# Designing a nanobody against a helix-turn-helix protein

A phenylalanine on a loop, just ahead of a glutamate-rich helix, marks this site on a helix-turn-helix domain-containing protein from Pseudomonadota.

Target sequence: MNKATSAEVFPPGEFLREELEARHWTQTELAGIIGCPVRIINKIILGKKSITQKIAIQLGESLGTGPEVWMNLESQFQFSKHAVLASDHR

Starting nanobody: EVKLVESGGGLVQPGGSLRLSCAASGSISRFYIMGWYRQTPGKQRDLVADITGSGRTRYGDSVKGRFTISRDNTKNTVYLQMNSLKPEDTAVYYCYGFDLYSGNYWGQGTQVTVSS

Structure prediction before any mutation:
């Protein structure tokens, strides 16, 4: 684990928010495109729900990114969150 | 090949101002995040500020209220306006960019020295 060269990591939902804003899509429109409830999209964007493999596939297809980008972002976030919690105890 | 090129560093007196710029060149159409980190000898790089493509910002505690980050997405360029500079702001300032597909990019750094 190497913290010295890492930038501070955003939750994966922040990247999804940025992608929607670039496309001028609402969360409701994305939910409709991928066929999931809008509350799932909202929770991911707020950082309250992890991106599962199923969701990563759906996002990858609808956004043209492929699924692995979203799984990698989730993995990087979970790794950074555990590293931060280890150093930021109470 | 993608490069981040910083400019605007230098020597300034306490209380003075500097404006850093960082332009991205190459095939990346838009970084999701651009920003600035700084490093003094013997210490880790610390976040100074970063900004998303939609304009959401984060600032390090020691620079809030004195530094302002902004970006121009059409030029793939990020700026840091540094006001009310203090000797403790002396550091090498590194431009940072994050691309969704290819990951992290760092500039070579520009020296900022705040000294009377």
């Amino acid at each position: 684990m190497n913290k010295a060269t890492s930038a501070e990591v955003f939750p994966p939902g922040e990247f999804l928010r940025e992608e929607l804003e670039a496309r001028h899509w609402t969360q409701t429109e994305l939910a409709g495109i991928i066929g999931c409830p809008v509350r799932i999209i909202n929770k991911i964007i707020l950082g309250k729900k992890s991106i599962t493999q199923k969701i990563a596939i759906q996002l990858g297809e609808s956004l043209g990114t492929g699924p692995e980008v979203w799984m990698n972002l989730e993995s990087q976030f979970q790794f950074s969150k555990h590293a931060v919690l280890a150093s930021d105890h109470r | 090949e993608v490069k981040l090129v910083e400019s605007g560093g230098g020597l300034v007196q306490p209380g003075g101002s500097l404006r850093l710029s960082c332009a991205a060149s190459g095939s990346i159409s838009r970084f999701y995040i651009m920003g600035w980190y700084r490093q003094t000898p013997g210490k880790q790089r610390d976040l100074v500020a970063d900004i998303t493509g939609s304009g959401r910002t984060r600032y390090g505690d020691s620079v809030k209220g004195r530094f302002t980050i902004s970006r121009d997405n059409t030029k793939n360029t990020v700026y840091l306006q540094m006001n009310s500079l203090k000797p403790e702001d002396t550091a090498v300032y590194y431009c940072y960019g994050f691309d969704l597909y290819s990951g992290n990019y760092w500039g070579q750094g520009t020296q900022v020295t705040v000294s009377s």

All structures and binding changes here are computed predictions, not laboratory measurements. Numbering is sequential along each chain, with no antibody scheme.

That phenylalanine is target Phe10. The starting nanobody lies against it and target Phe15, with CDR2 facing target Glu14, Glu18 and Glu21, and CDR3 reaching target Val69 and Leu73. Every edit is made in the binder, and each mutant is compared with the reference, the best design so far.

1. What does S54D/F98L/Y101Q do? It is predicted to diminish binding, so the starting design remains the reference. There, binder Ser54 hydrogen-bonds to target Glu18 and Glu21, while the two CDR3 rings cover target Phe15, Val69 and Leu73. The mutant has no reliable pose, but aspartate may repel the glutamates, and removing both rings may cost hydrophobic contact.

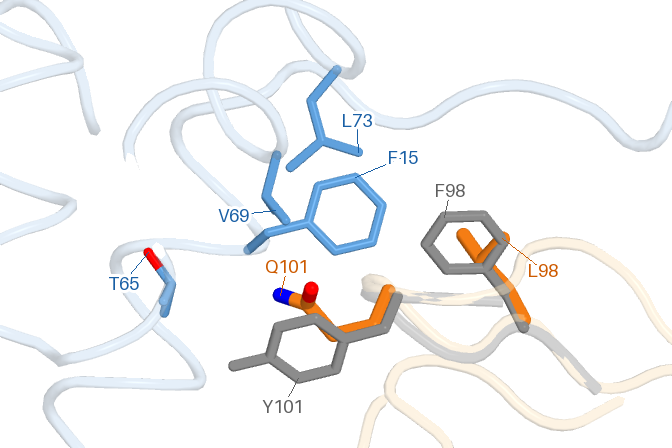
Y101Q and F98L are overlaid on the earlier pose, with old side chains gray, new ones orange, and target Phe15, Thr65, Val69 and Leu73 blue. These views use one predicted model apiece and draw its polar contacts as dashes; the text counts only contacts that most of the models share.

2. How does T52N/S54R/R56H in CDR2 fare? Predicted binding is stronger, and this mutant becomes the reference. In a shifted pose, binder Arg54 takes over the salt bridges to target Glu14 and Glu21 from position 56. Binder His56 rests on target Phe10, as does Asn52, which lacks threonine's hydrogen bond to target Glu18. Covering the ring while still pairing charges may help, though no edit is isolated.

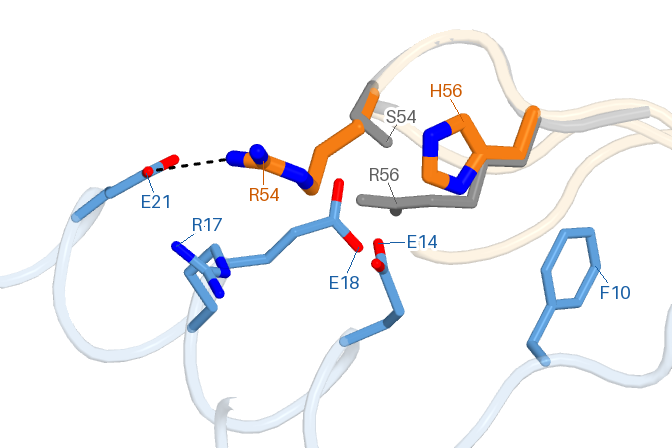
S54R and R56H appear near target Phe10, Glu14, Arg17, Glu18 and Glu21, with the old binder laid onto the new pose.

3. What follows from H56D/T57N/R58Q/F98I? Predicted binding is much weaker, and the edits are dropped. In the reference, binder His56 and Arg58 touch target Phe10, Arg58 also meets target Glu8, and binder Phe98 covers target Phe15 and Leu73. The mutant cannot be placed with confidence, but a more negative CDR2 plausibly suits this acidic surface poorly.

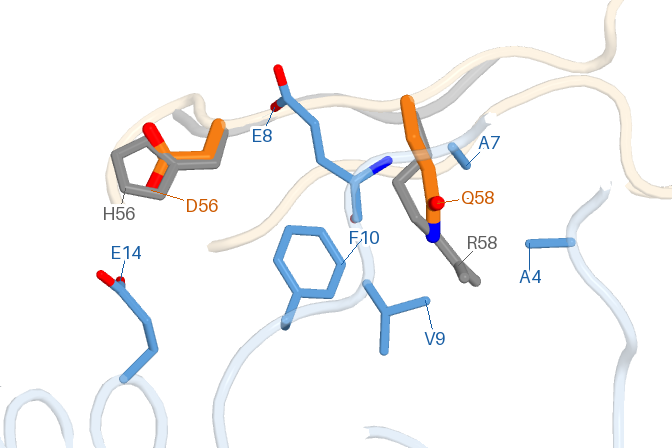
R58Q and H56D are superimposed on the earlier pose beside target Glu8, Val9, Phe10 and Glu14.

4. Does R30K/Y32R/H56R/Y59L change anything? It is predicted to boost binding, and all four edits carry forward. The pose moves again. In CDR1, Arg32 keeps tyrosine's contacts with target Phe15 and Glu18 and turns a hydrogen bond to target Glu19 into a salt bridge. Binder Arg56 stays on target Phe10 and adds bridges to Glu8 and Glu14. Binder positions 30 and 59 make little contact, so charge pairing is a plausible explanation.

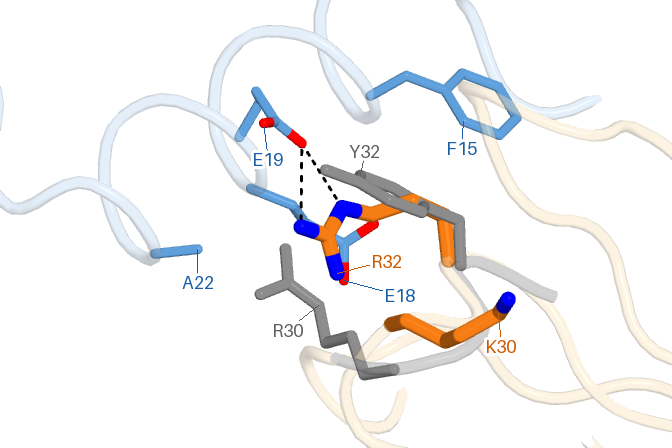
Y32R and R30K are shown with target Phe15, Glu18, Glu19 and Ala22.

5. What about R32H/G53K/L100H, spanning all three CDRs? Predicted binding is far weaker, and the reference stands. The edits replace binder Arg32, paired with target Glu19; Gly53, whose backbone bonds to target Glu18; and Leu100, now against target Glu19, Thr65 and Trp70. No dependable pose emerges. A lost salt bridge, a crowded turn or a polar replacement for leucine could each contribute.

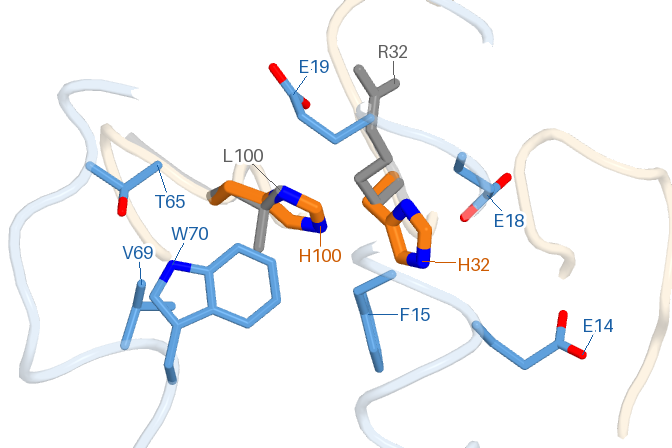
L100H and R32H are laid onto the earlier pose near target Phe15, Glu18, Glu19, Thr65 and Trp70.

6. How does the aromatic set R56Y/F98H/L100F/Y101F compare? It is predicted to diminish binding greatly and is set aside. In the reference, binder Tyr101 now hydrogen-bonds to target Glu19, Arg23 and the Leu63 backbone. Phenylalanine lacks the hydroxyl for such bonds, and tyrosine at binder position 56 cannot form salt bridges. Either loss might matter, although the mutant's placement is too uncertain to tell.

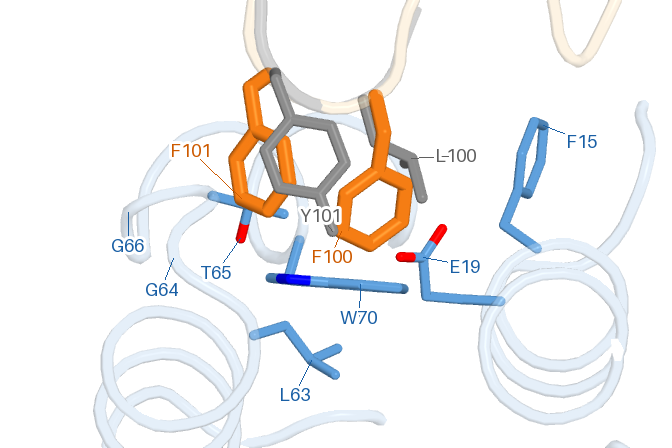
L100F and Y101F are overlaid on the earlier pose with target Glu19, Leu63, Gly64, Thr65 and Trp70.

7. What happens with N52Y/R54L/R58Y/L100K? Much weaker binding is predicted, leaving the reference in place. Before the edits, binder Arg54 pairs with target Glu21, while binder Arg58 lies along target Glu8, Val9 and Phe10 and bonds to the Glu8 backbone. The new contacts are unresolved. Losing both arginines could hurt, as could bringing a charged lysine into leucine's place beside target Trp70.

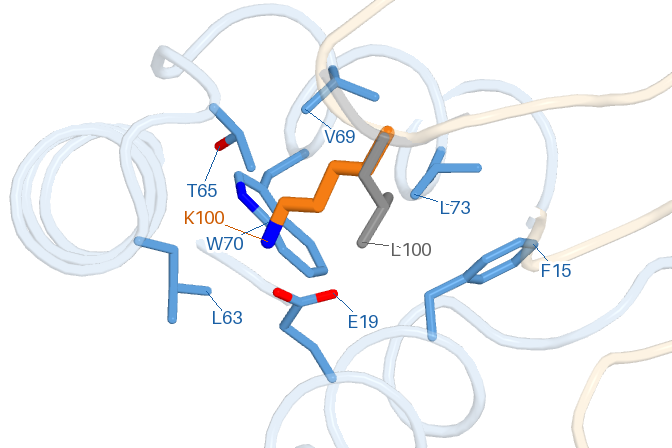
L100K is placed on the earlier pose among target Phe15, Glu19, Thr65, Val69 and Trp70.

8. Where does R54K/R56Y/Y101Q lead? Its predicted binding is far weaker, so nothing is kept. Lysine preserves the charge at binder position 54, but Tyr56 gives up the bridges to target Glu8 and Glu14, and glutamine may not reproduce tyrosine's fit against target Gly64 and Thr65. Without a trustworthy pose, these remain inferences.

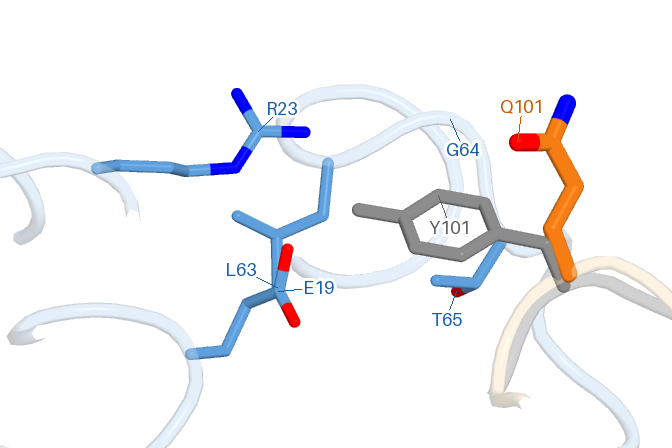
Y101Q is superimposed on the earlier pose beside target Glu19, Arg23, Leu63, Gly64 and Thr65.

9. What is the effect of R56T/L59I/L100M? The set is predicted to diminish binding sharply and is discarded. Binder Leu59 only grazes the target, so the likelier causes are losing Arg56's salt bridges or exchanging branched Leu100 for flexible methionine beside target Trp70. The mutant has no convincing pose to distinguish them.

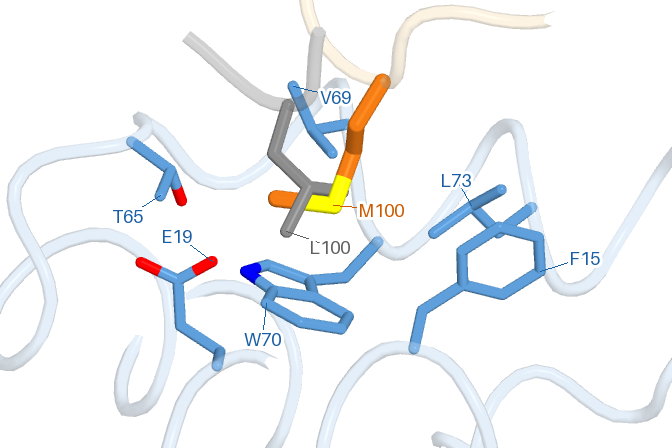
L100M is drawn with target Phe15, Glu19, Thr65, Val69, Trp70 and Leu73.

10. How does I33W/R54Y/F98Y/Y101H perform? Predicted binding is much weaker, and the reference holds. Binder Ile33 ordinarily touches target Phe10 and Phe15, and binder Phe98 meets target Phe15, Val69 and Leu73. Tryptophan's bulk or an added hydroxyl may suit these nonpolar spots poorly, and the bridge to target Glu21 is also forfeited. The new arrangement is uncertain.

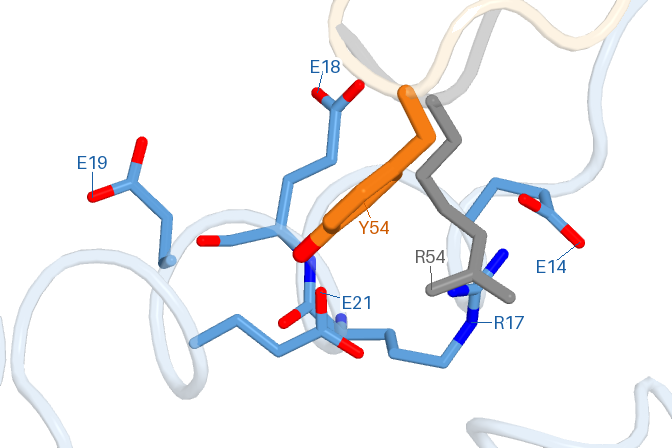
R54Y appears beside target Glu14, Arg17, Glu18, Glu19 and Glu21.

11. And G53P/F98Y/Y101P? This mutant is predicted to diminish binding greatly and is not retained. Proline has no backbone NH to donate, which may break binder Gly53's bond to target Glu18, and it cannot supply the side-chain hydrogen bonds of binder Tyr101. No reliable pose shows what the new hydroxyl at position 98 does.

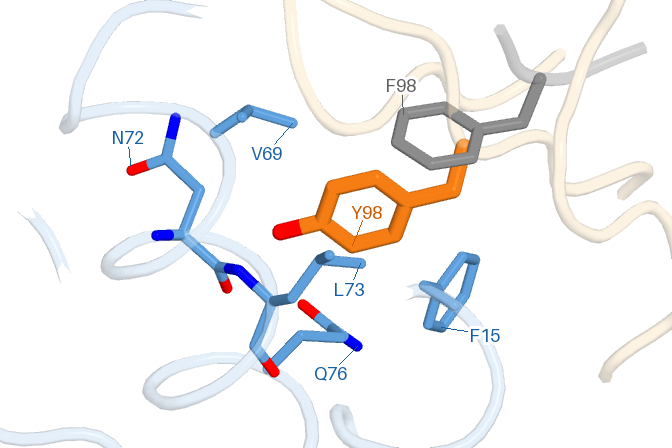
F98Y is shown among target Phe15, Val69, Asn72, Leu73 and Gln76.

12. What comes of R32S/R54S/T57M? Predicted binding is stronger, making this the reference. Binder Ser32 keeps only the contact with target Phe15, Met57 has no steady partner, and the salt bridges to target Glu19 and Glu21 disappear. In exchange, binder Ser54 hydrogen-bonds to target Glu18 through both backbone and side chain, and binder Asn52 gains a bond to the same glutamate. This network, together with removing a positive charge near target Arg17, may outweigh the lost bridges.

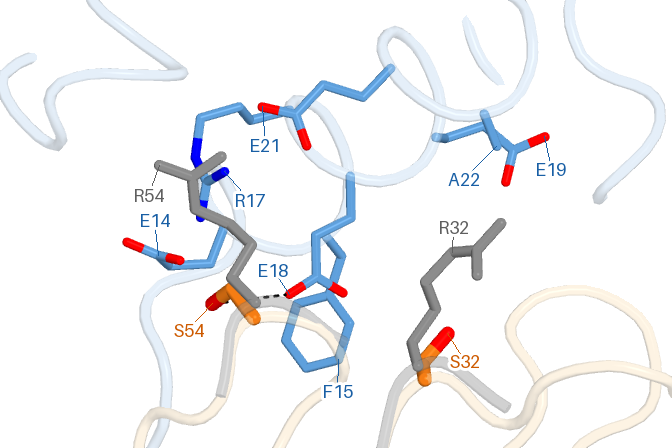
R54S and R32S are drawn with target Phe15, Arg17, Glu18, Glu19 and Glu21.

13. Does N52F/R56K/Y101F make a difference? It is predicted to diminish binding, so the reference stays. Binder Phe52 spreads over target Phe10, Glu14, Phe15 and Glu18, but the pose shifts and binder positions 52 and 53 lose their hydrogen bonds to Glu18. Binder Lys56 retains the bridge to target Glu14, though near target Arg17. Binder Phe101 still touches target Gly64 and Thr65 without tyrosine's hydrogen bonds. Extra packing apparently fails to replace the polar contacts.

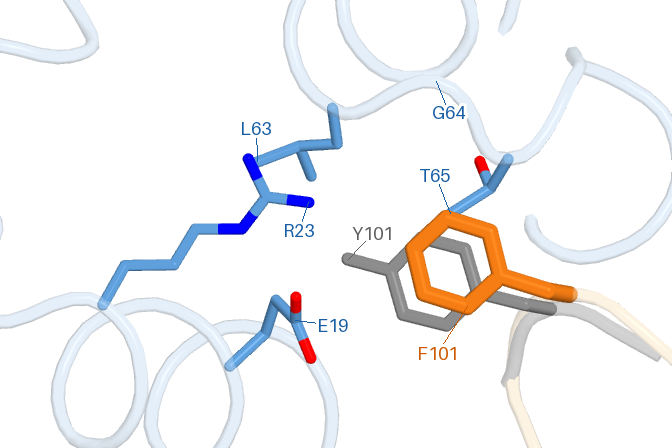
Y101F is shown beside target Glu19, Arg23, Leu63, Gly64 and Thr65.

14. How does I51M/G53Q/L100D turn out? Far weaker binding is predicted, and the edits are dropped. Binder Ile51 only brushes target Phe10, whereas binder Leu100 nestles against target Glu19, Thr65, Val69 and Trp70. Aspartate there would face an acid and nonpolar groups, and glutamine may disturb the glycine turn beside target Glu18. The mutant's own contacts cannot be assigned.

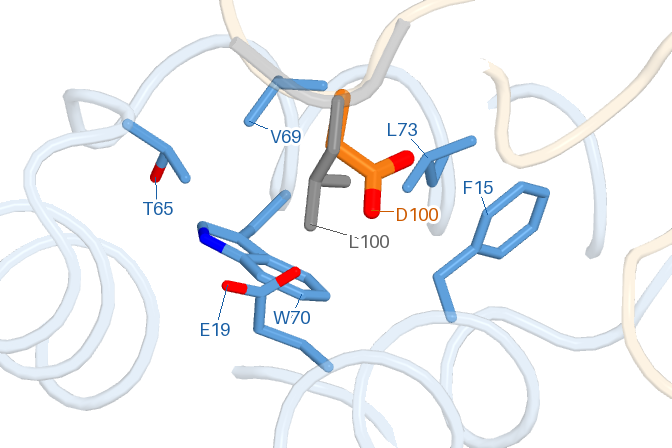
L100D is overlaid on the earlier pose near target Glu19, Thr65, Val69 and Trp70.

15. What does R58T/L100M/Y101F bring? Predicted binding is much weaker, and the reference is unchanged. Threonine is probably too short to follow binder Arg58 to the target Glu8 backbone, while the CDR3 edits reshape the contact with target Trp70 and remove tyrosine's hydroxyl. With no credible pose, the cause stays open.

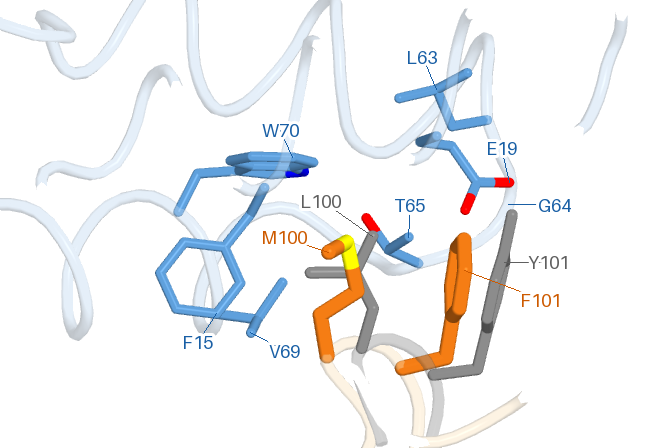
L100M and Y101F are laid onto the earlier pose with target Glu19, Leu63, Thr65, Val69 and Trp70.

16. What about N52T/L59Y/Y101L? It is predicted to diminish binding sharply and is not kept. In an altered pose, binder Thr52 still bonds to target Glu18 but leaves Phe10, and binder Tyr59 makes no lasting contact. Binder Leu101 touches only target Thr65, losing all of tyrosine's hydrogen bonds. Elsewhere, binder Arg58 releases the target Glu8 backbone and binder Arg56 approaches target Arg17, so the cost may be spread across the interface.

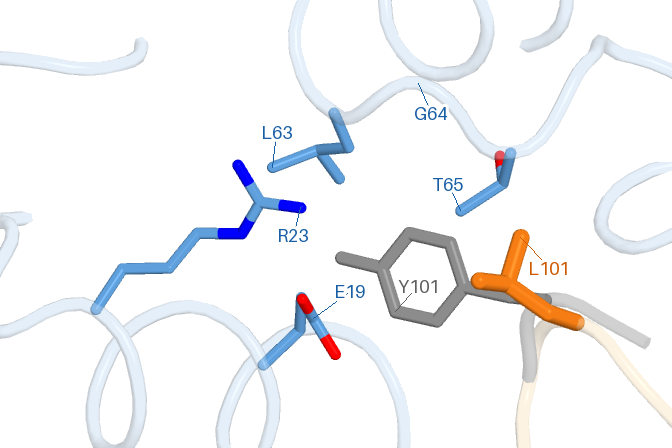
Y101L appears with target Glu19, Arg23, Leu63, Gly64 and Thr65.

17. How does I33A/D50M/S54E/Y101A compare? Predicted binding is weaker, and the reference remains. Binder Ala33 loses target Phe10 as binder Met50 settles onto it, and Ala101 has no steady partner. Binder Glu54 pairs with target Arg17 but sits near target Glu14, Glu18 and Glu21, where repulsion is likely. The shifted pose adds framework contacts with target Thr5 and Ser6 while loosening binder Arg58, and the gains seem insufficient.

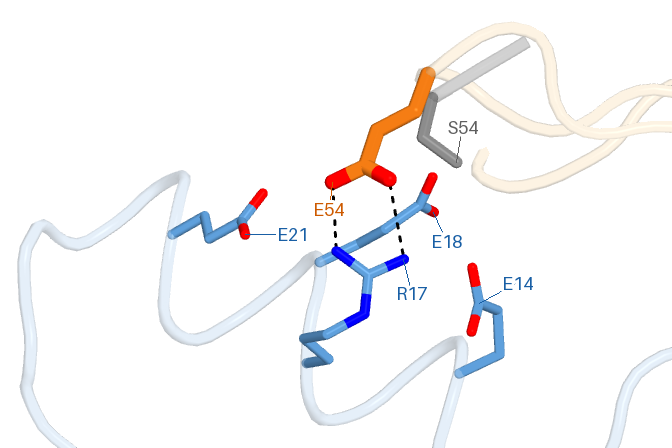
S54E is drawn among target Glu14, Arg17, Glu18 and Glu21.

The best design overall is mutant 12: EVKLVESGGGLVQPGGSLRLSCAASGSISKFSIMGWYRQTPGKQRDLVADINGSGRMRLGDSVKGRFTISRDNTKNTVYLQMNSLKPEDTAVYYCYGFDLYSGNYWGQGTQVTVSS

It differs from the start by R30K/Y32S/T52N/T57M/Y59L, since binder Ser54 and Arg56 have returned to their original identities. Its predicted binding is far stronger than the starting nanobody's, with moderate confidence in the modelled interface.

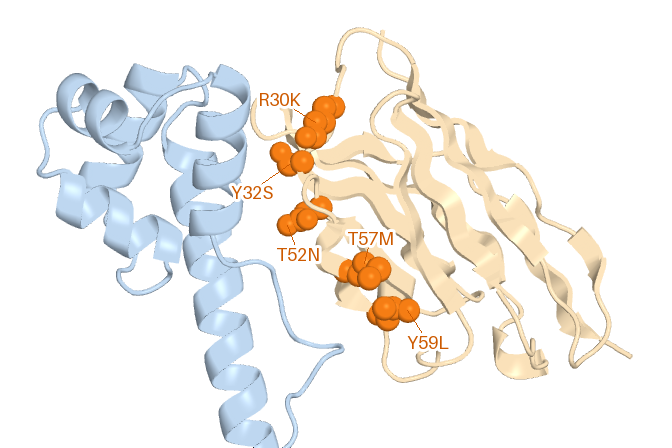
The whole final complex shows the target in pale blue, the binder in pale orange and the side chains that differ from the start as orange spheres.

What does this target want from a binder? Because the edits come in groups, preferences at single positions are inferences. In CDR2, the predictions favor compact hydrogen-bond donors around target Glu18, supplied by Asn52, the Gly53 backbone and Ser54. They also favor long, positive side chains over target Phe10, with binder Arg56 reaching target Glu14 and binder Arg58 reaching the target Glu8 backbone.

On the nonpolar surface, they favor binder Ile33 against target Phe10 and Phe15, binder Phe98 against target Phe15, Val69 and Leu73, and binder Leu100 beside target Trp70. Binder Tyr101 offers both a ring for packing and hydrogen bonds to target Glu19, Arg23 and the Leu63 backbone. Every mutant that changes binder position 53, 98, 100 or 101 has weaker predicted binding.

The predictions disfavor sets that put acids at binder positions 54 or 56, charges at 100, or bulky rings at 33 or 52. They do not demand every possible salt bridge, however: the best design has serine at binder positions 32 and 54, where arginine can pair with a target glutamate.